# Reshaping a minibinder's interface with a HicA family toxin

The starting design was an 82-residue minibinder that laid two helices against a type II toxin-antitoxin system HicA family toxin from Pleosporales. All structures and binding outcomes here were computed, not measured.

Target sequence: MKVNKRSYGTLRAMFPNTPEERRKEVDWDVFVAALGEAGFAARSGGGSMVSFKERAGTGTIIFHKPHPTPKIDPIMLQSMGKRMNKWFRWHRGVFAVVEKGDLD

Starting binder: MTEKEKLLKEYQELYEYYKSSYEHHKKQLEKLQEFAKANAGSGLSPEAKQMIEIGIDALIDWTAYLKLQMKRTAEKIKRLLQ

Here is the predicted structure of the unmutated complex.
Amino acid sequence: MKVNKRSYGTLRAMFPNTPEERRKEVDWDVFVAALGEAGFAARSGGGSMVSFKERAGTGTIIFHKPHPTPKIDPIMLQSMGKRMNKWFRWHRGVFAVVEKGDLD
Amino acid sequence: MTEKEKLLKEYQELYEYYKSSYEHHKKQLEKLQEFAKANAGSGLSPEAKQMIEIGIDALIDWTAYLKLQMKRTAEKIKRLLQ
């Protein structure tokens, strides 16, 4: 699946291979944008609950927005990666950076 | 109040915030698990069963995160009191 460079970095950090990736902290809004680029639309489910629904399918996953600071720490980000693997078979290799011709 | 006393109060309030949130979501998890067990052989649609499983999965992950944040905050309080 093709995503912009910022989203690529975020999504790959869910499945880290380097020490830098294993330590990556991500703002919630950046994560929501990255999942949107990857085809999952966010809807609030009340409180901290956010539902992410596939645009091109029927799949849904629920993540909770961190409080009081809306930052996803590396442990949480990697756990989200494990859940995306469980439900949608996501792995590090499914992502590619959008190329110039893809934007046309 | 001293800077140390201000920081200690902030961490104590943060700890209580995480604890309250943990207890709330743990009760939600238990209720949802009880509902799933009570309806395991009932006429729930496959879609309803899947949404329940997705919700349980999310609450397990979220309550584990909240417990970790309680532990981290408690460690910060302990170090301030050294």

Binder helix 2 made most of the contacts. Its Q50, M51, E53, I54 and A58 covered a patch formed by the target's T60–I62 strand and W87, while its acidic D57 and D61 faced the target helix bearing R83 and K86. Further along, binder W62 and Y65 met target M76. From helix 1, L14, Y17 and Y18 rested on a target loop at P68.

Each design was compared with its parent, the best design up to that point. All substitutions were in the binder.

## Helix 2 and the target's basic patch, loop and strand

Our calculations indicated that D to E at position 57 favored complex formation. The glutamate kept the aspartate's salt bridges to target R83 and K86 and its hydrogen bond to W87, and also packed against these residues. Its extra methylene probably let it lie along their side chains while still pairing charges. This design became the parent.

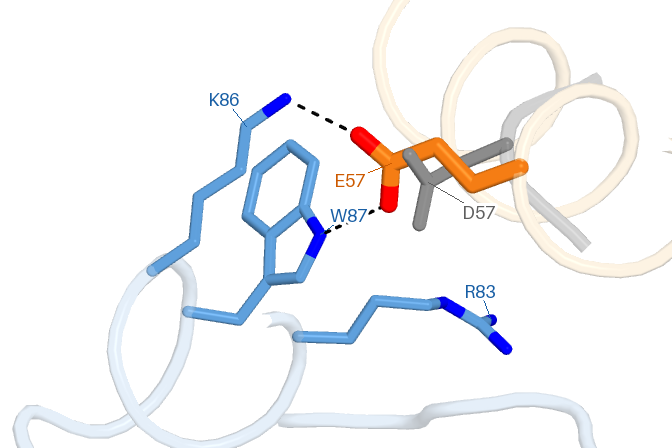
D to E at position 57, with the old side chain in gray, the new one in orange, and target R83, K86 and W87 in blue. Here and below, any dashes link polar atoms that lie close in one sampled model; the discussion ignores those that don't recur across predictions.

Combining E to A at position 3 with W to Y at position 62 strengthened the predicted interaction. Position 3 had no lasting target contact either way. Y62 still touched target S48, H64 and P66, gave up K65 and M76, and hydrogen-bonded to the H67 backbone. That bond was a plausible cause, though the tyrosine was not tested alone. Both substitutions were carried forward.

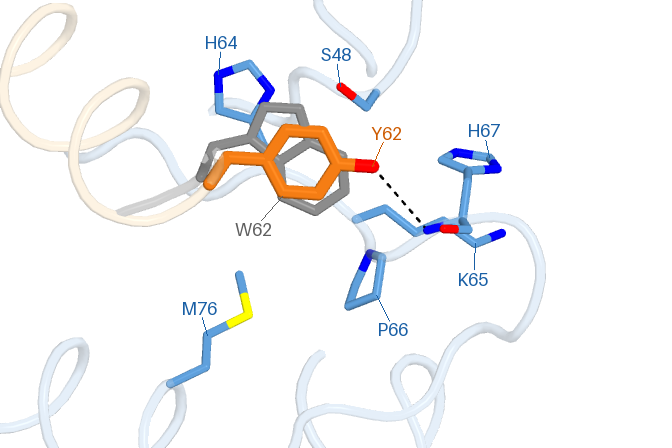
W to Y at position 62, among target S48, H64, K65, P66, H67 and M76.

Predicted affinity after Q to Y at position 50 and I to K at position 54 turned out far lower. Both new residues hydrogen-bonded to the backbone of target T60, but position 54 lost target I61, and binder Y62 lost its hold on target P66 and H67. Placing a charge in a hydrophobic patch may have cost more than the new bonds returned.

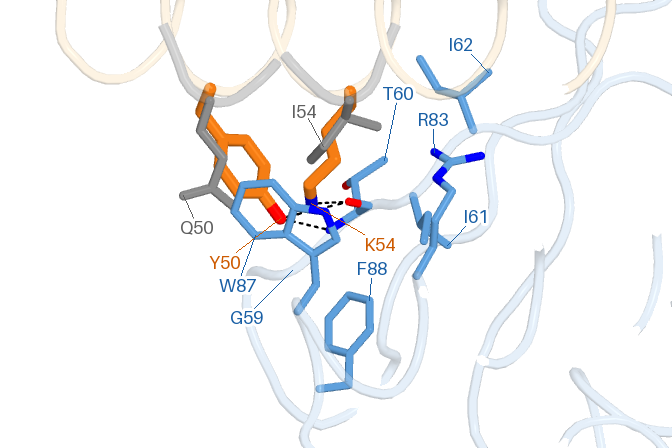
Q to Y at position 50 and I to K at position 54, near target T60, I61, I62 and W87.

With G to D at position 55, the binder was predicted to bind far more loosely. The glycine had only grazed target I62, and the new design could not be placed reliably. There was probably little room for a charged side chain beside that hydrophobic residue.

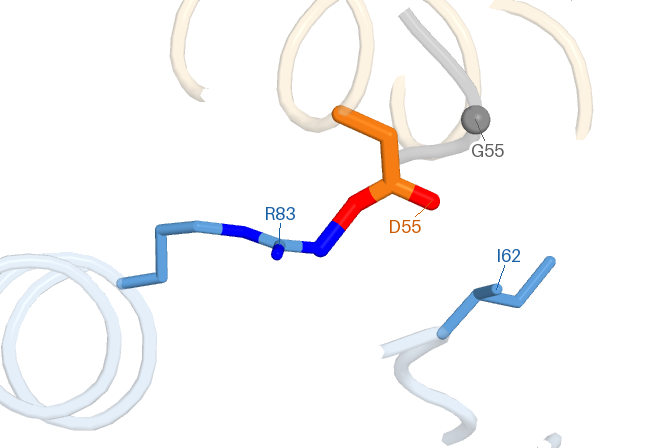
G to D at position 55, with target I62 and R83.

Following E to D at position 57 and A to F at position 58, the modelled complex was far less stable. The phenylalanine reached beyond target I62 to M49, F63 and H64, but the aspartate lost the glutamate's packing. Binder Y17 and Y18 also came off target P68, and binder M51 off target T60, suggesting that the bulky ring shifted the fit.

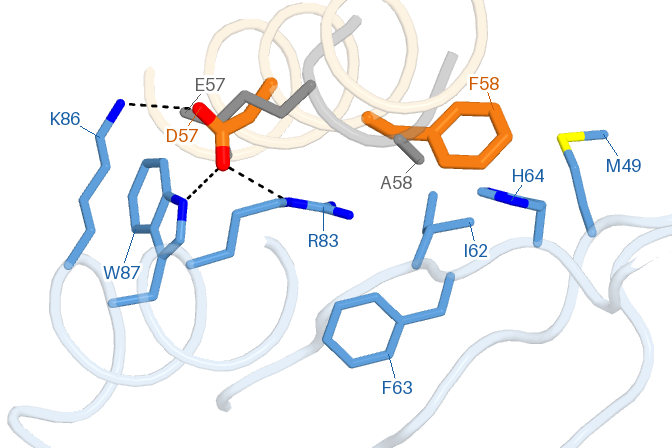
E to D at position 57 and A to F at position 58, with target M49, I62, F63, H64, R83, K86 and W87.

## The C-terminal half of helix 2 and its neighbors

The calculations indicated that L to E at position 81 was about neutral toward complex formation. Neither residue engaged the target from this end of the helix, and the parent was kept.

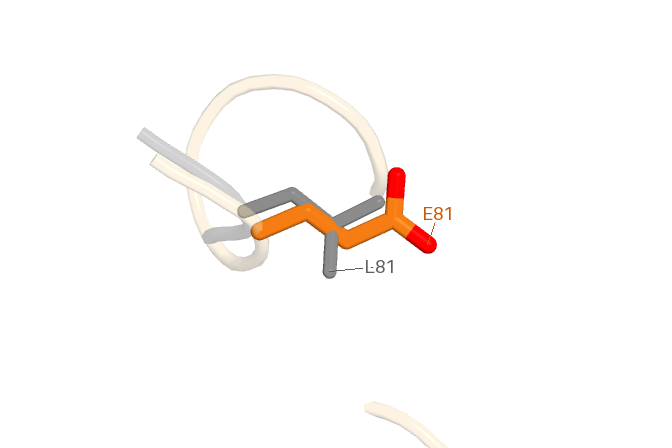
L to E at position 81, with no target residue close enough to draw.

The thing to know about Y to E at position 62 was that it greatly weakened the predicted interaction. The glutamate hydrogen-bonded to target S48 and still touched H64, but lost the P66 packing and the bond to the H67 backbone. Spanning this loop apparently called for a ring's reach and flat surface.

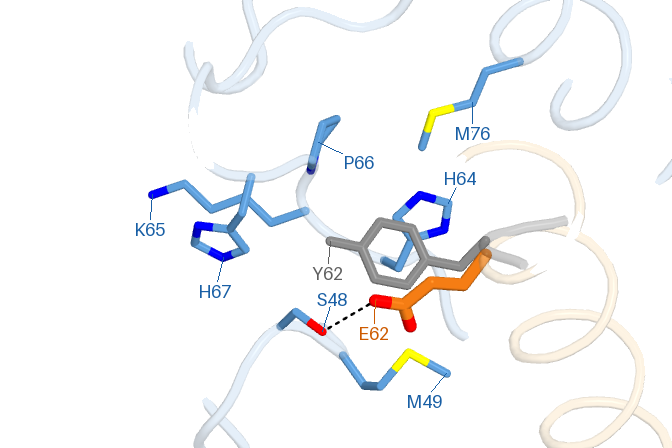
Y to E at position 62, near target S48, H64, P66 and H67.

Computed affinity following Y to L at position 65 came out far lower. The tyrosine had lain against target P66 and M76, and no dependable binding mode emerged with leucine. Hydrophobicity alone seemed insufficient here.

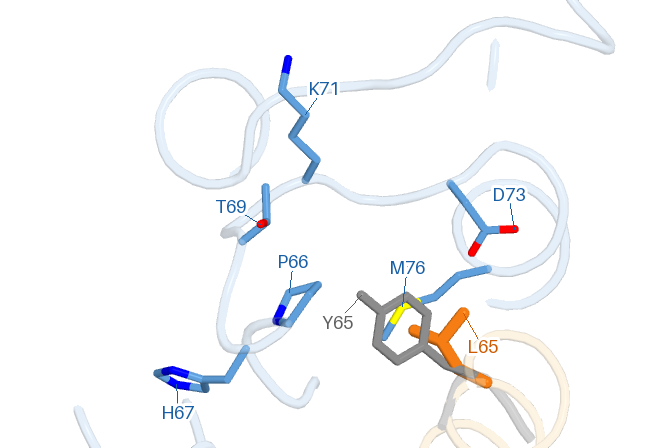
Y to L at position 65, laid onto the parent's pose near target P66, D73 and M76.

As for Y to I at position 17 with E to Q at position 57, the design was predicted to bind far more loosely, and its placement was uncertain. In the parent, Y17 had touched target H67 and P68, and E57 had paired with target R83 and K86. Glutamine matches glutamate's size but cannot form salt bridges, a likely cost, though either substitution could have contributed.

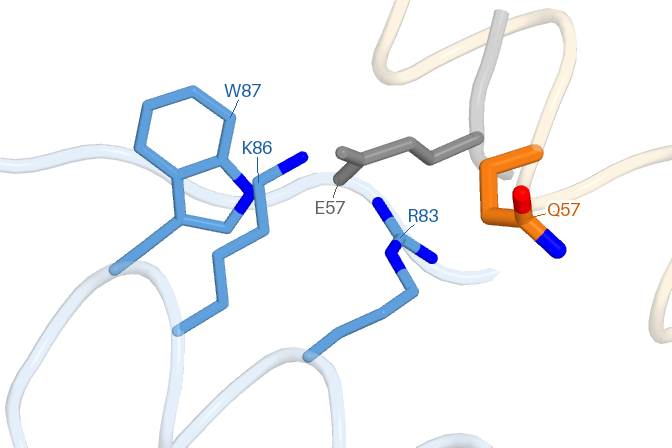
E to Q at position 57, with target R83, K86 and W87.

Following E to V at position 53 and Y to N at position 65, the complex was predicted to be far less stable, with no well-defined arrangement. Valine could not replace the salt bridge from binder E53 to target K86, and asparagine offered no ring to lay on target P66 and M76. Both losses may have mattered.

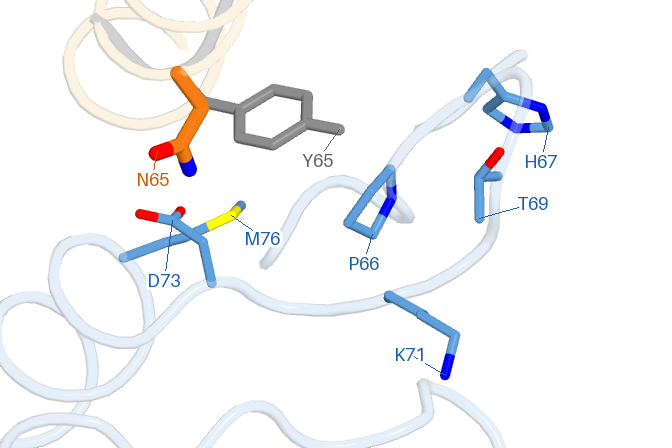
Y to N at position 65, laid onto the parent's pose near target P66, D73 and M76.

Our calculations indicated that Y to V at position 17 with Y to H at position 65 favored complex formation. V17 kept target P68 but let go of H67. H65 preserved the packing on target P66 and M76 and added a hydrogen bond to D73. Nearby, binder L68 met target D73, and binder R72 formed a salt bridge with target E25. A compact polar ring may have suited this partly acidic site, although the substitutions were not tested separately. This design became the parent.

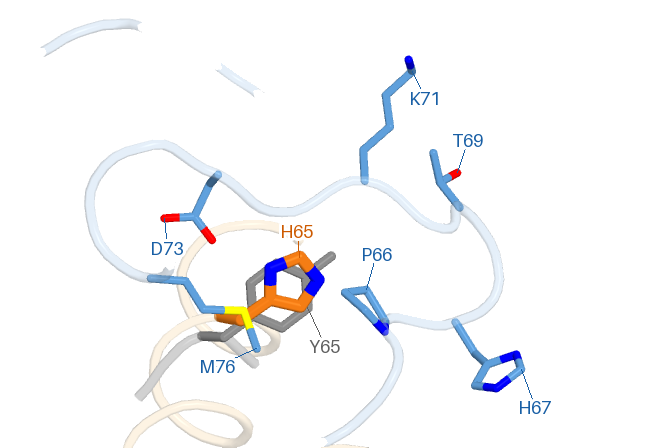
Y to H at position 65, near target P66, D73 and M76.

## Around target K86 and W87

Pairing Q to H at position 50 with E to R at position 53 sharply weakened the predicted interaction and left the binder without a reliable position. Both original residues had rested on target W87. Arginine also put a positive charge where glutamate had paired with target K86, probably turning attraction into repulsion.

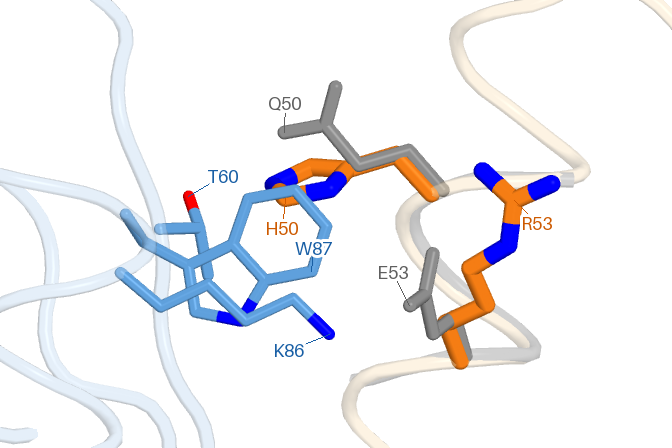
Q to H at position 50 and E to R at position 53, laid onto the parent's pose with target T60, K86 and W87.

Predicted affinity after E to K at position 57 and Y to D at position 62 was far lower. No convincing complex emerged, but the parent's contacts suggested two problems: lysine would face the positive target R83 and K86, and aspartate lacked the reach to span target S48 and H67.

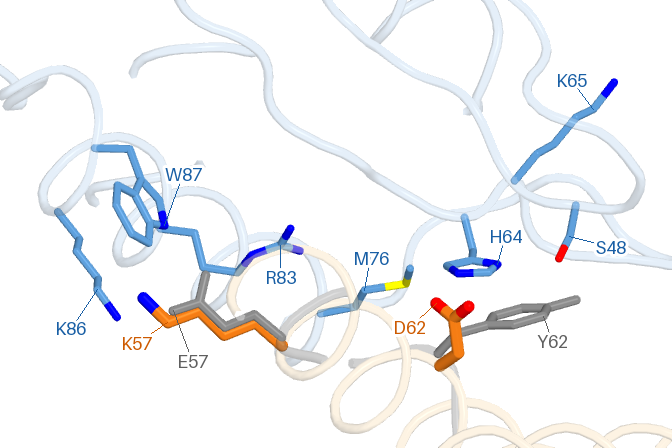
E to K at position 57 and Y to D at position 62, laid onto the parent's pose near target S48, H64, R83, K86 and W87.

With Q to E at position 50 and E to V at position 57, the binder was expected to hold the target far more loosely, and its pose was unresolved. Valine could supply neither the salt bridges to target R83 and K86 nor the hydrogen bond to W87. A new acid at position 50, which had also touched target W87, apparently did not compensate.

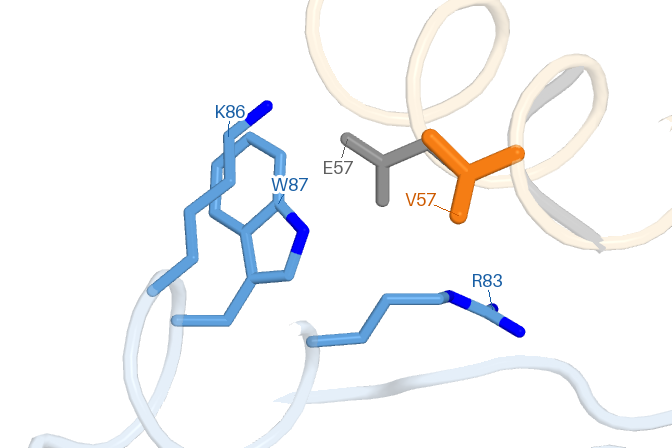
E to V at position 57, laid onto the parent's pose with target R83, K86 and W87.

Following I to M at position 54 and L to I at position 59, the modelled complex was less stable. M54 kept the isoleucine's partners and added target T60 and R83, while position 59 traded target H64 for M49. Binder H25 and A58 gained contacts, and binder Y62 lost target S48. These changes did not clearly explain the decline.

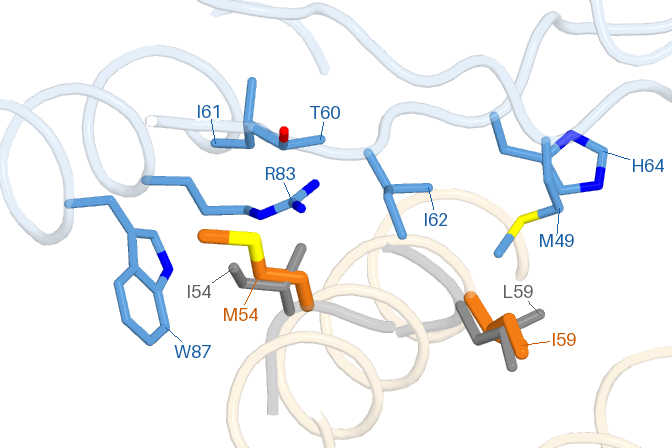
I to M at position 54 and L to I at position 59, with target M49, T60, I61, I62, H64, R83 and W87.

The calculations indicated that E to Y at position 53 strongly disfavored complex formation. The glutamate had paired with target K86 and leaned on W87, whereas the tyrosine made no persistent contact. As a lone substitution, it gave the clearest sign that this site preferred an acid.

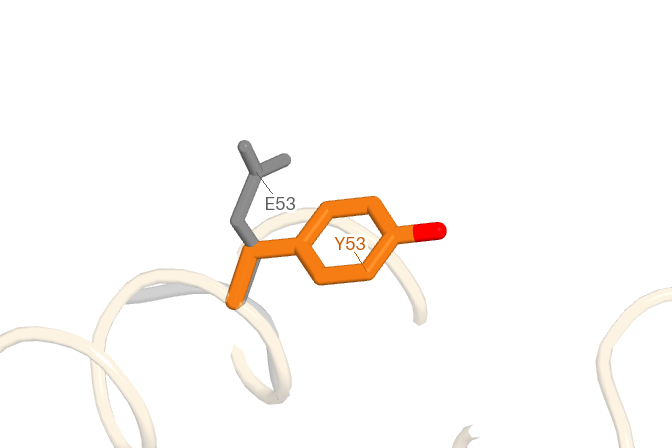
E to Y at position 53, with the parent laid onto the new pose and no target residue close enough to draw.

Y to L at position 18 together with E to H at position 57 greatly weakened the predicted interaction, and no trustworthy pose was found. Leucine removed the ring that had rested on target P68, and the mostly neutral histidine was probably a poor partner for target R83 and K86. Their separate costs were unknown.

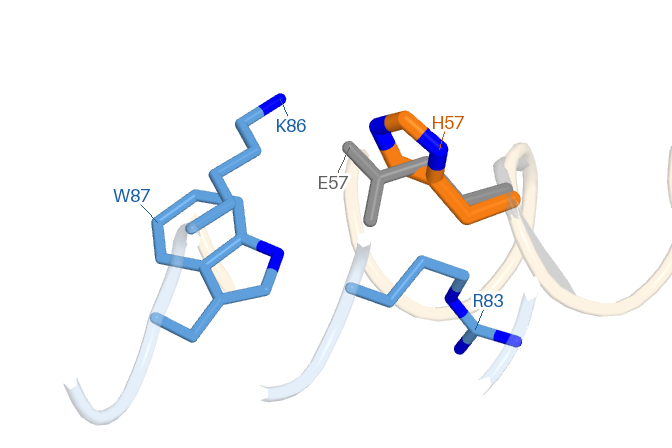
E to H at position 57, laid onto the parent's pose with target R83, K86 and W87.

Computed affinity following E to D at position 57 alone turned out lower. The aspartate kept the salt bridge to target K86, and it packed on and made a backbone hydrogen bond to target R83. It lost the R83 salt bridge and all contact with target W87, suggesting that length mattered as well as charge.

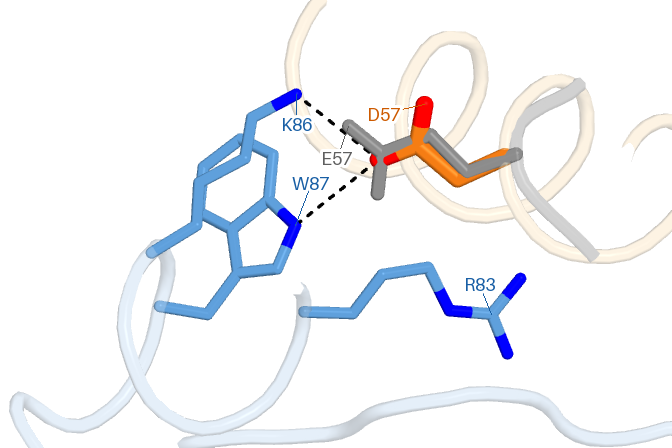
E to D at position 57, with target R83, K86 and W87.

## Helix 1 beyond the contact surface

With A to E at position 3 and H to Q at position 24, the design was predicted to bind much like its parent, which was retained. Neither position held a target contact before or after. Restoring E3 at no apparent cost suggested that Y62 had driven the earlier joint gain.

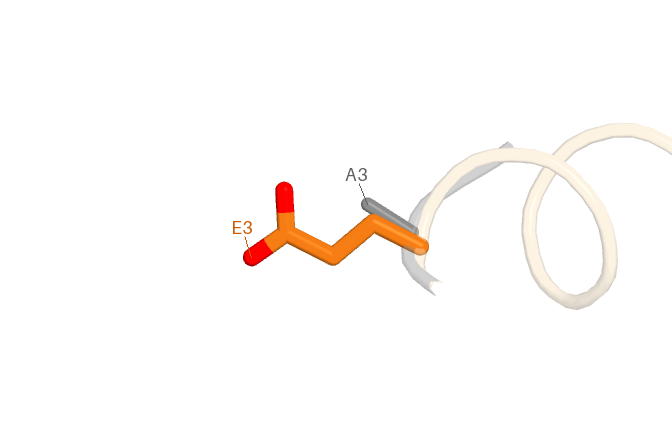
A to E at position 3, with no target residue close enough to draw.

## The interface as a whole

The best design carried E to A at position 3, Y to V at position 17, D to E at position 57, W to Y at position 62 and Y to H at position 65. It was predicted to bind far better than the starting design, through a confidently modelled interface.

Final binder: MTAKEKLLKEYQELYEVYKSSYEHHKKQLEKLQEFAKANAGSGLSPEAKQMIEIGIEALIDYTAHLKLQMKRTAEKIKRLLQ

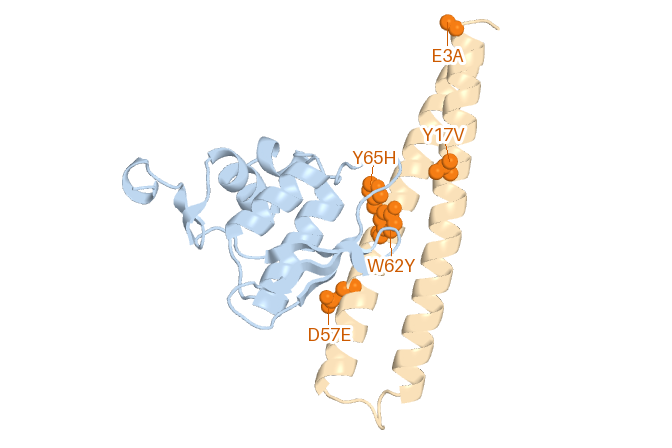
The final complex, with the target in pale blue, the binder in pale orange and the substituted side chains as orange spheres.

The predictions favored an acidic face on helix 2 opposite target R83, K86 and W87, with glutamate at binder positions 53 and 57 alongside the unvaried D61. Beside the target strand, they favored hydrophobic I54 and small residues at positions 55 and 58, although positions 54 and 58 were changed only in pairs. Near target P66, they favored rings that both packed and hydrogen-bonded, with binder Y62 reaching the target's H67 backbone and binder H65 reaching target D73. Binder L14, V17 and Y18 covered target P68.

Designs fared worse in the predictions when they neutralized or reversed the charge at position 53 or 57, shortened E57, put charge or bulk against the strand, or lost the ring at position 62 or 65.